A minibinder for the flagellar export chaperone FliS

The target is FliS from Limnobacter: MNAFDVNVDIARMYGAKAYKSVDLNTAVISATPHGLITMLMDEAIKRMRLAVIHMEERRYAEKGTCIGKAIQIIQDGLMAALNMEEGGEIALRLKGLYEYTTQQLVLSSARNDPALLQVCIDIMGEIRAGWVEIAHVADSAAKSASAGV

The starting design is a helical minibinder of 94 residues: EEEEEEEEFREIVREFLRESEEYSEEREDEDDEDEEDERELFLELIRFFARKIRNRSFEDAKNLVNLFMEFVFGSKEELKEAVLRLIGDDDDDD

Here is the predicted structure of the unmutated complex.
Amino acid sequence: MNAFDVNVDIARMYGAKAYKSVDLNTAVISATPHGLITMLMDEAIKRMRLAVIHMEERRYAEKGTCIGKAIQIIQDGLMAALNMEEGGEIALRLKGLYEYTTQQLVLSSARNDPALLQVCIDIMGEIRAGWVEIAHVADSAAKSASAGV
Amino acid sequence: EEEEEEEEFREIVREFLRESEEYSEEREDEDDEDEEDERELFLELIRFFARKIRNRSFEDAKNLVNLFMEFVFGSKEELKEAVLRLIGDDDDDD
């Protein structure tokens, strides 16, 4: 491994955006709706976890950017995608959880309160675990068929 | 035909959503207090759906999950666009 500084510069100027865009496009093309939701949730959680670190290190500008991005993902990605006409109680409950989470994210940022931010991380993590549980039911059926043979 | 089979799966998801409404209303009357109760209700509804698909073949379970997600989140194309915009643009190398 060799052109370390050159690789970093190429990745920043050209490769990071192009690489991420190509890699993400490939994942998105083949993704199930579950996979797409999980990608959005994982990015929001990642941003919230980074914001905790930034709060602890008193990097308040970086914290604000991370929280702002998490709110954007929740509002413009997850909540905006909800089908309130056909999604029934599931969509209604998710909307309420997303609204509560974004409200708590704003409050956490205003107060620099990492405990509130952790509550938001926990909420999103629990919702994600629900989607993972559903996906695992299908995978468990496949594993049982294979293993039982 | 494929359209008839897909409509059968869609009807299964609609029936589940109707059943989940009844479950939620009964529970909501007892625990209408805070967001922790909402988190538990959501997870209970998800597990209720998981029980409905647990005895199905792998392909049927996968199709039902995909349809369930489409009922809850609607347009897969909007989700794709959201992922690309919100995650792809978040690299502030620009």

The site is mostly helical. The binder's second helix lies across target Ile90, Leu94, Ile127, Trp131 and Ile134, with salt bridges to Arg93, Glu126 and Glu133. Its third helix shares target Trp131 and stretches from the loop at Asn83 to Ala142. Its fourth covers a largely nonpolar patch that includes target Val28, Leu36 and Leu40. All structures and effects on binding described here are computed, not measured. Each trial mutates the parent, the best design so far, and its mutations are carried forward only if the variant scores above that parent.

Trial 1 changes binder Leu17 to Phe, Leu79 to Lys and Lys80 to Glu. The variant scores far below the parent. It cannot be placed reliably on the target, so only the old contacts offer clues. Leu17 was peripheral, Lys80 lay against target Val28 and Leu36, and Leu79 sat among target Leu36, Ile37 and Ala81. A charge in that nonpolar setting is a plausible cause, though it is not tested alone.

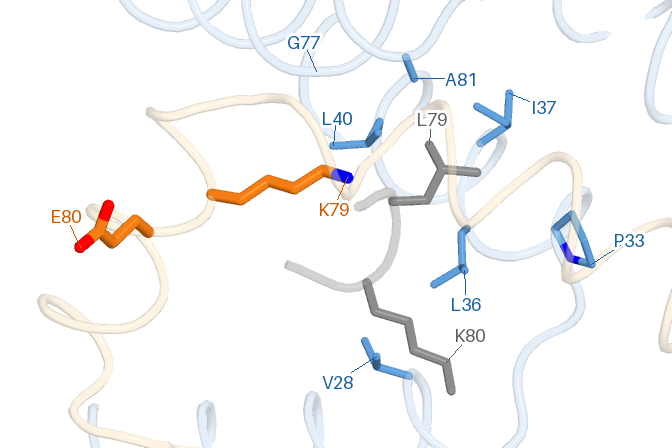
Leu79 to Lys and Lys80 to Glu, overlaid on the parent's pose near target Val28, Leu36 and Ile37, with old side chains gray, new ones orange and target residues blue. These views use one predicted model apiece and draw its polar contacts as dashes; the discussion ignores those that don't recur across predictions.

Trial 2 makes Ile12 to Arg, Arg39 to Tyr and Lys76 to Pro. Predicted affinity is much lower, and no dependable complex emerges. In the parent, Ile12 has no lasting contact, Arg39 pairs with target Glu126, and Lys76 hydrogen-bonds to the backbone of target Ala31. Tyrosine cannot form the salt bridge, while proline cannot donate the hydrogen bond and may disturb the fourth helix. Either could contribute.

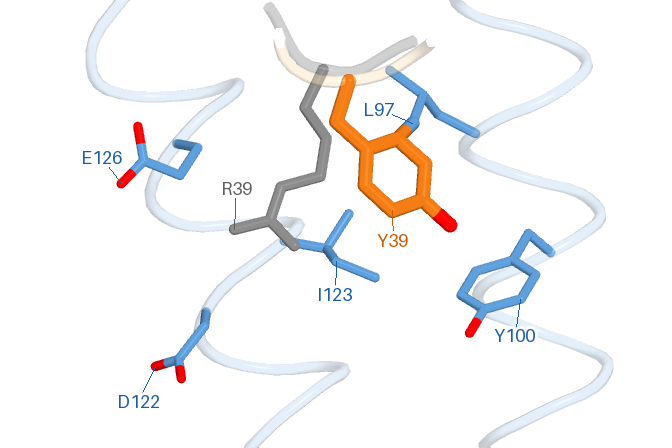
Arg39 to Tyr, near target Leu97, Ile123 and Glu126.

Trial 3 combines Phe71 to Leu, Val83 to Leu and Asp90 to Glu, and comes out behind in the prediction. Leu71 adds contacts with target Glu86 and Gly87, but Glu90 gives up the salt bridge to target Lys69. Leu83 meets the same partners as valine, while nearby binder Leu86 and Ile87 lose target Leu40 and Met39, respectively. The larger side chain may be propping the fourth helix away.

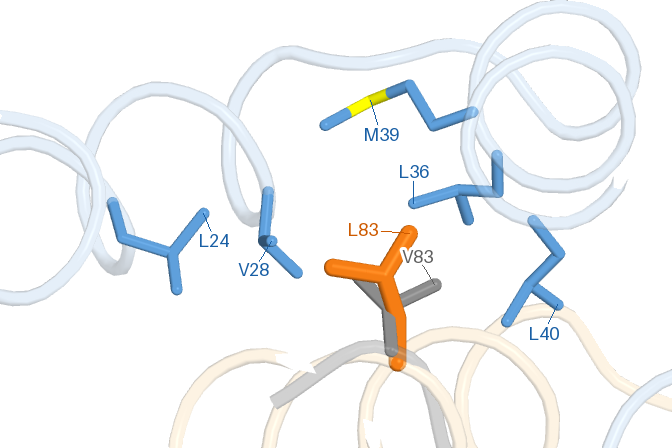
Val83 to Leu, among target Val28, Leu36, Met39 and Leu40.

Trial 4 is the single mutation Arg39 to Phe. It scores far below the parent, with no trustworthy binding geometry. Arginine both rests on target Ile123 and pairs with target Glu126. A phenyl ring offers packing without charge, which suggests that the ion pair helps to seat the second helix in this parent.

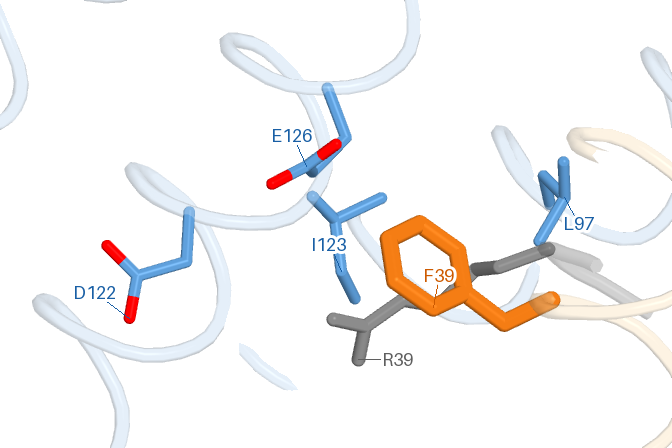
Arg39 to Phe, near target Ile123 and Glu126.

In trial 5 the mutations are Phe58 to Arg, Leu84 to Arg and Asp90 to Ile. Predicted affinity is probably lower. Arg58 gains a hydrogen bond to the backbone of target Asp139. Arg84 bonds to target Asn25 but leaves Leu24, and the new isoleucine forfeits the salt bridges to target Arg47 and Lys69. These losses may outweigh the new bonds.

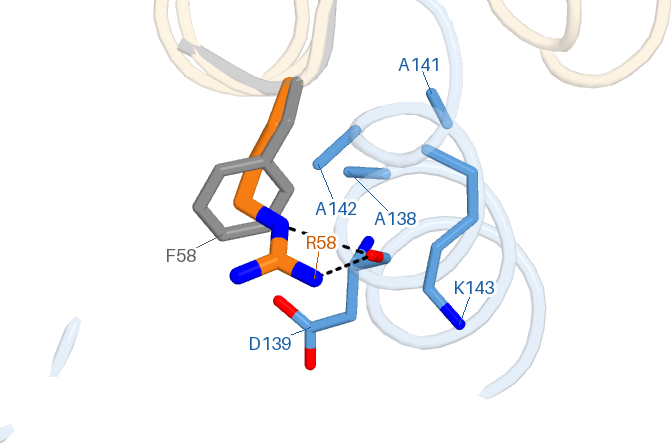
Phe58 to Arg, beside target Ala138, Asp139 and Ala142.

Trial 6 changes only Phe68 to Gly, and the variant comes out far behind in the prediction. The ring spanned target Ile90 and Trp131, whereas glycine keeps no stable contact. The mutation probably leaves a hydrophobic gap, and the flexibility of glycine may also weaken the third helix.

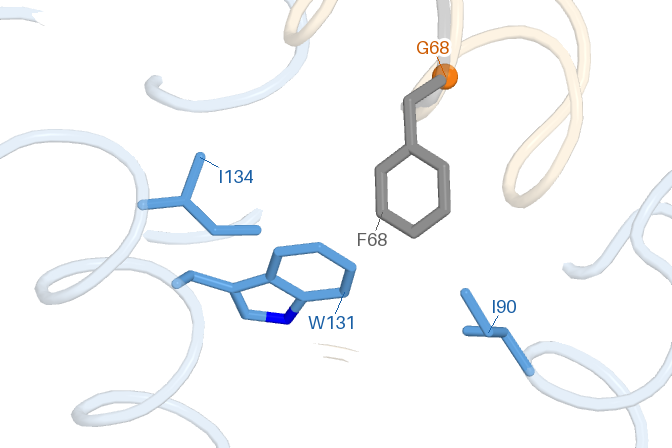
Phe68 to Gly, facing target Ile90, Trp131 and Ile134.

Trial 7 introduces Glu35 to His, Leu41 to His and Leu45 to Met. The variant scores about level with the parent, which is retained. Each position keeps its old partner, while His35 adds target Ile123 and Met45 adds target Glu89. These positions seem tolerant, although opposing effects could be cancelling.

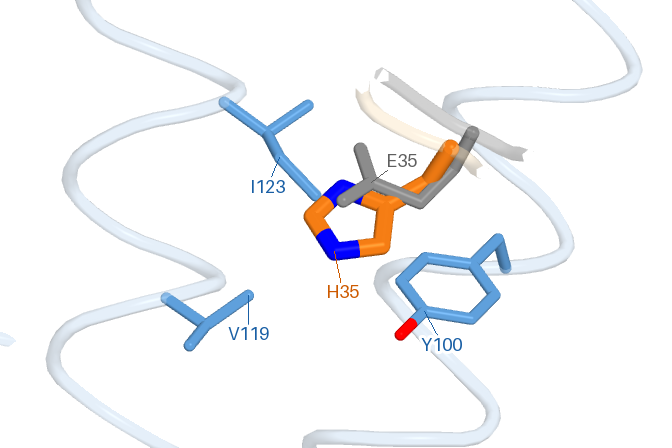
Glu35 to His, near target Tyr100 and Ile123.

With Glu21 to Asn, Leu45 to Ile and Leu86 to Ile, trial 8 scores below the parent. Asn21 gains a hydrogen bond to the backbone of target Glu89, and Ile45 still touches target Ile90, but Ile86 loses target Leu40 and Gln72. Isoleucine branches closer to the backbone than leucine, so its shape may fit less well despite equal size.

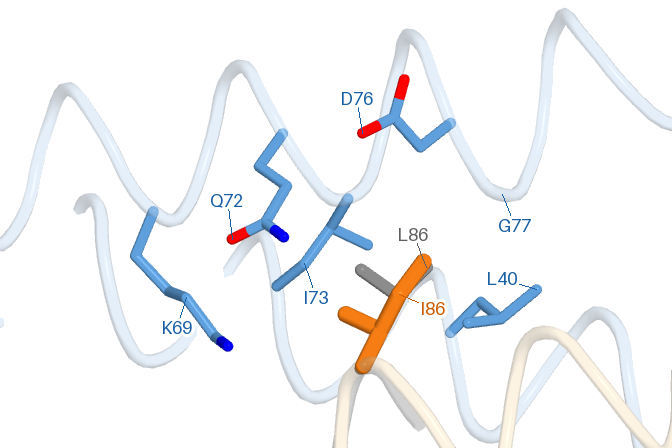
Leu86 to Ile, among target Leu40, Gln72, Ile73 and Asp76.

Trial 9 makes Arg54 to Val, Met69 to Leu and Phe71 to Leu. Predicted affinity is lower. Position 54 stays marginal, Leu69 adds target Pro33, and Leu71 again reaches target Glu86 and Gly87. Elsewhere, binder Phe58 and Leu86 lose some packing. With gains and losses mixed, the contacts do not explain the result.

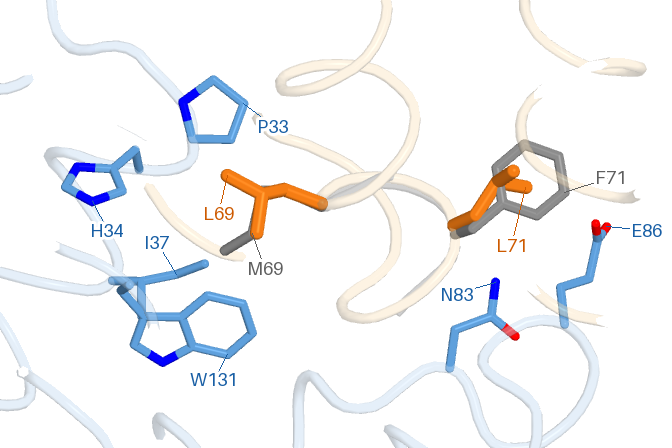
Met69 to Leu and Phe71 to Leu, with target Pro33, His34, Asn83, Glu86 and Trp131.

Trial 10 makes Arg56 to Leu, Lys62 to Gln and Lys80 to Gln. The variant scores above the parent, and all three mutations are carried forward. Lys62 only grazed the target, whereas Gln62 hydrogen-bonds to target Asp139. Gln80 preserves the packing against target Val28 and Leu36 and adds a bond to the Val28 backbone. Leu56 remains at the fringe. The neutral amides appear to suit these edges, though no single mutation can be credited.

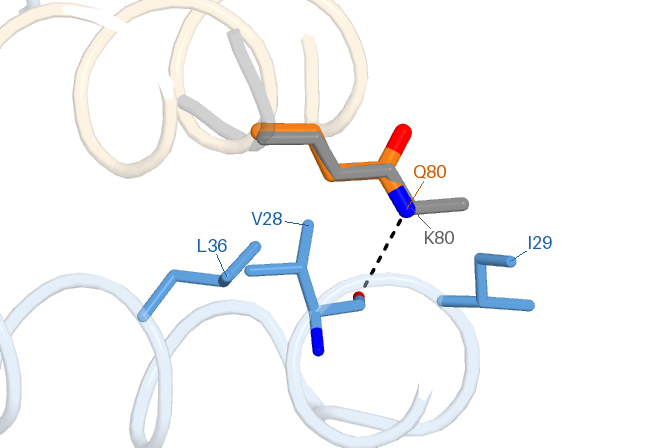
Lys80 to Gln, beside target Val28, Ile29 and Leu36.

Trial 11 changes Glu38 to Phe, Ile46 to Asp and Ser57 to Arg. It falls far behind the new parent in the prediction. Phe38 loses the salt bridge to target Arg93 while reaching Ile127, and Arg57 finds no stable partner. Ile46 lay against target Gly130, Trp131 and Ile134, a surface that aspartate hardly reaches. A carboxylate is costly to strip of water, making it a likely source of the penalty.

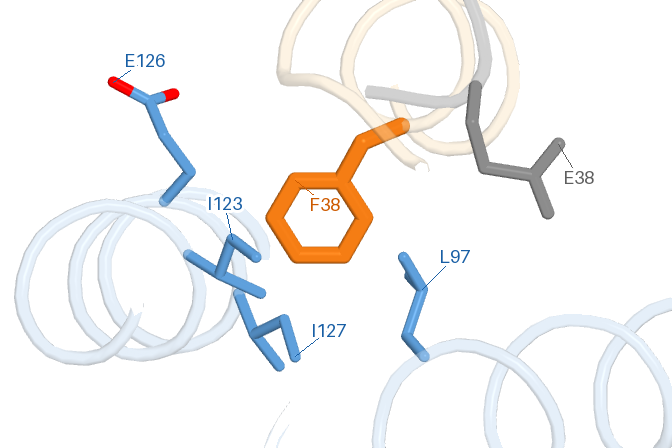
Glu38 to Phe, with the parent overlaid on the new pose, near target Leu97 and Ile127.

Trial 12 combines Phe68 to Met, Gly74 to Thr and Ile87 to Met, and scores below the parent. Thr74 gains a backbone hydrogen bond with target Ala81, and Met87 keeps the partners of isoleucine. Met68 retains target Trp131 but loses Ile90 and Ile134. Together with the glycine result, this suggests that position 68 benefits from the breadth of a ring.

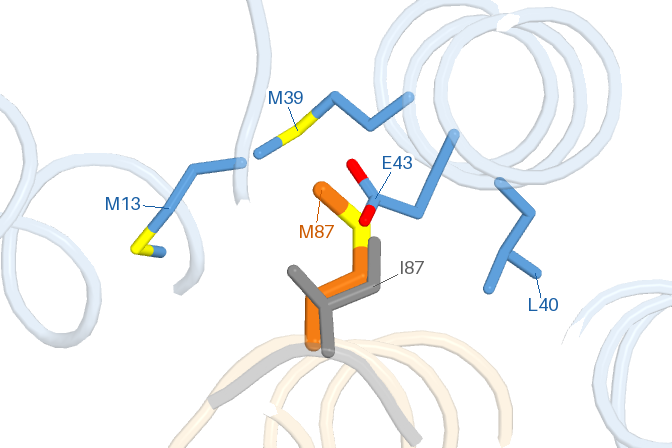
Ile87 to Met, against target Met39, Leu40 and Glu43.

For trial 13, with Ile46 to Val, Phe49 to Lys and Asp89 to Lys, predicted affinity is lower. The shorter Val46 no longer reaches target Trp131, and Lys49 abandons the contact that phenylalanine made with target Ile134. Binder position 89 stays off the interface. Thinner nonpolar cover from the second helix is a reasonable explanation.

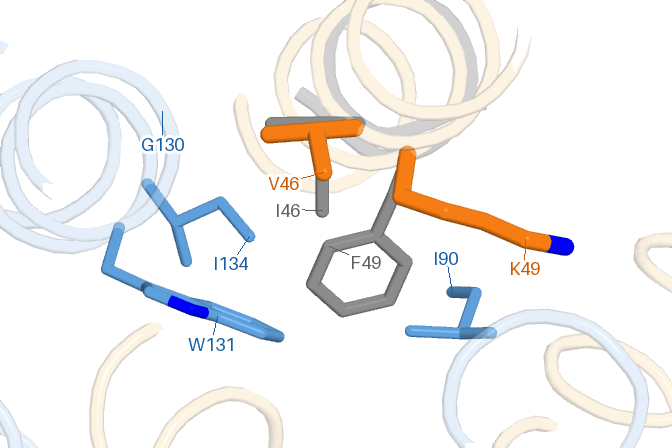
Ile46 to Val and Phe49 to Lys, near target Gly130, Trp131 and Ile134.

Trial 14 introduces Phe42 to Trp, Gln62 to Val and Met69 to Leu. The variant comes out behind in the prediction. Trp42 adds target Leu97 and Leu69 adds target Ile37, but Val62 cannot hydrogen-bond to target Asp139. The lost bond, crowding by the indole or the fit of leucine could each be responsible.

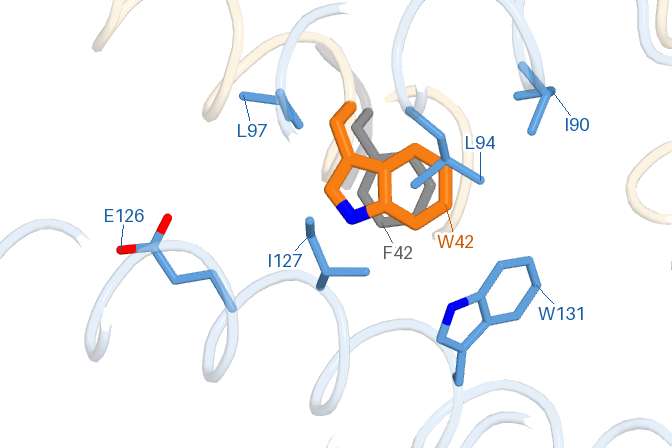
Phe42 to Trp, among target Leu94, Leu97, Ile127 and Trp131.

Trial 15 makes Arg39 to Phe, Phe73 to Leu and Asp89 to Ser. It scores below the parent. Phe39 lies against target Leu97, Glu126 and Ile127 without a salt bridge, Leu73 loses target Leu82 and Leu94, and Ser89 has no lasting contact. Both losses may matter. Unlike in trial 4, a complex is modelled with Phe39, so the ion pair seems helpful without always being necessary for docking.

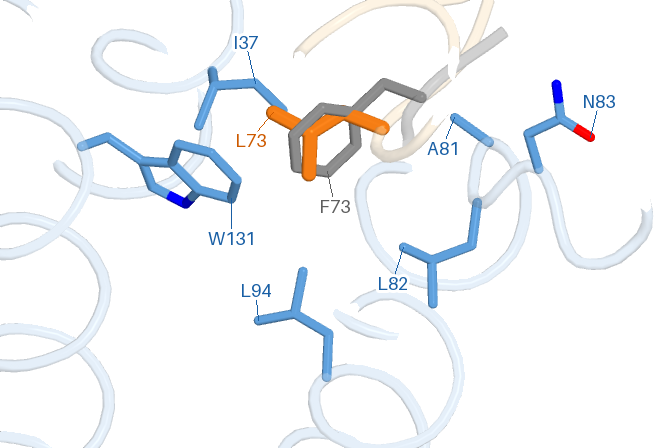
Phe73 to Leu, among target Ile37, Leu82, Leu94 and Trp131.

Trial 16 changes Phe58 to Arg alone. Predicted affinity is higher, and the variant becomes the parent. Phenylalanine rested on target Asp139 and Ala142. Arginine stays against Asp139 and donates a hydrogen bond to its backbone, and its positive charge may also suit this acidic neighbor. The probable setback in trial 5 therefore more likely came from the accompanying mutations, although the parent was different then.

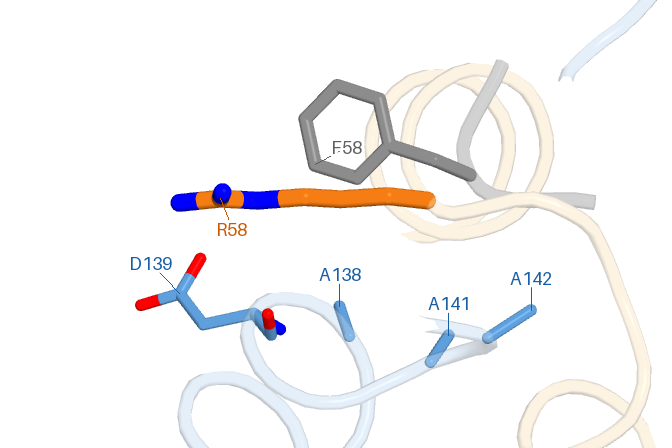
Phe58 to Arg, beside target Asp139 and Ala142.

Trial 17 combines Glu38 to Met, Met69 to Ala and Val72 to Ile. The variant comes out ahead in the prediction, and all three are kept. Met38 gives up the salt bridge to target Arg93 but lies along Arg93, Gly96 and Leu97. Ile72 holds the backbone hydrogen bond with target Asn83 and adds Ala91. Ala69 exchanges target Ile37 for Pro33, while binder Val65 and Phe73 newly reach target His34 and Leu78, respectively. The small alanine may let the third helix settle closer, but the contributions cannot be separated.

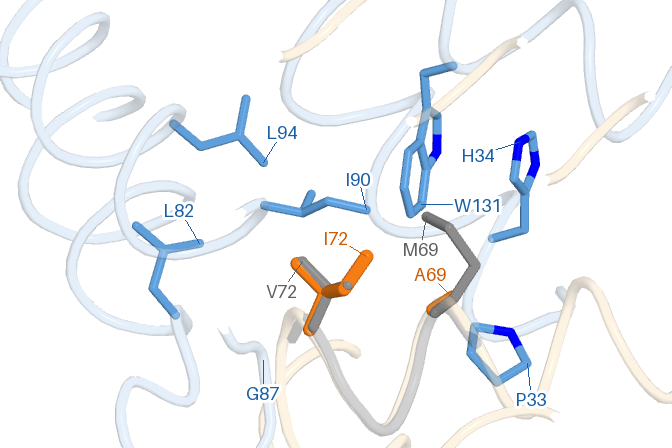
Val72 to Ile and Met69 to Ala, with target Pro33, His34, Ile90 and Trp131.

Trial 18 changes Phe73 to Tyr. Predicted affinity is essentially unchanged, and the parent stands. The ring keeps all its nonpolar partners, and the hydroxyl bonds to target Tyr98. That bond may only repay the cost of removing the hydroxyl from water.

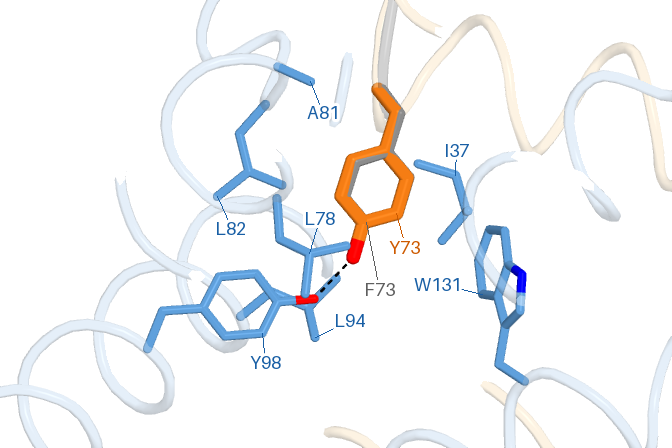
Phe73 to Tyr, among target Ile37, Leu78, Leu82, Tyr98 and Trp131.

The best design is that of trial 17, which scores far above the start and has a confidently predicted interface. It carries Glu38 to Met, Arg56 to Leu, Phe58 to Arg, Lys62 to Gln, Met69 to Ala, Val72 to Ile and Lys80 to Gln.

Its sequence is: EEEEEEEEFREIVREFLRESEEYSEEREDEDDEDEEDMRELFLELIRFFARKIRNLSREDAQNLVNLFAEFIFGSKEELQEAVLRLIGDDDDDD

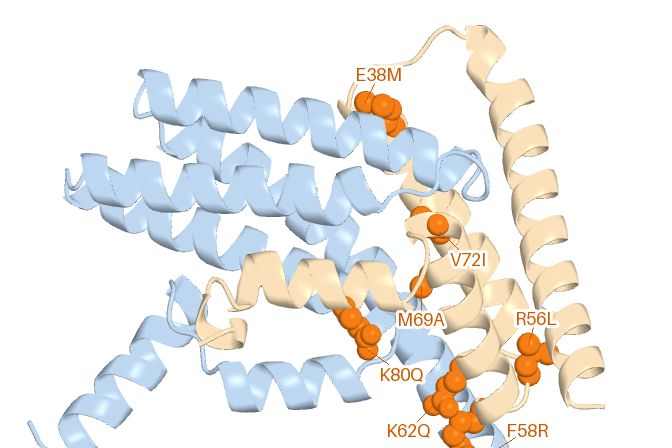
The final complex, with the target pale blue, the binder pale orange and side chains that differ from the start as orange spheres.

The predictions favor a binder with a closely fitted nonpolar center. Binder Phe42, Phe68, Ile72 and Phe73 cover the surface around target Ile90, Leu94 and Trp131, with Ile46 and Phe49 alongside. The evidence for a large side chain is most direct at position 68, and position 73 accepts phenylalanine or tyrosine. On the fourth helix, binder Leu79, Val83, Leu84, Leu86 and Ile87 supply aliphatic packing. Methionine at 38, alanine at 69 and isoleucine at 72 are favored as a set.

At the rim, the predictions favor polar side chains with a partner in reach: Arg39 for target Glu126, Arg58 and Gln62 near target Asp139, and Gln80 for the backbone of target Val28. They disfavor removing the ring at 68 or exchanging Arg39 for an aromatic residue. On the weaker evidence of combined mutations, they also disfavor charges at binder positions 46, 49 and 79, leucine at 69, 71 or 73, and reshaping Val83 or Leu86. An added contact or hydrogen bond does not by itself raise predicted affinity, and appears most useful where the central packing is largely preserved.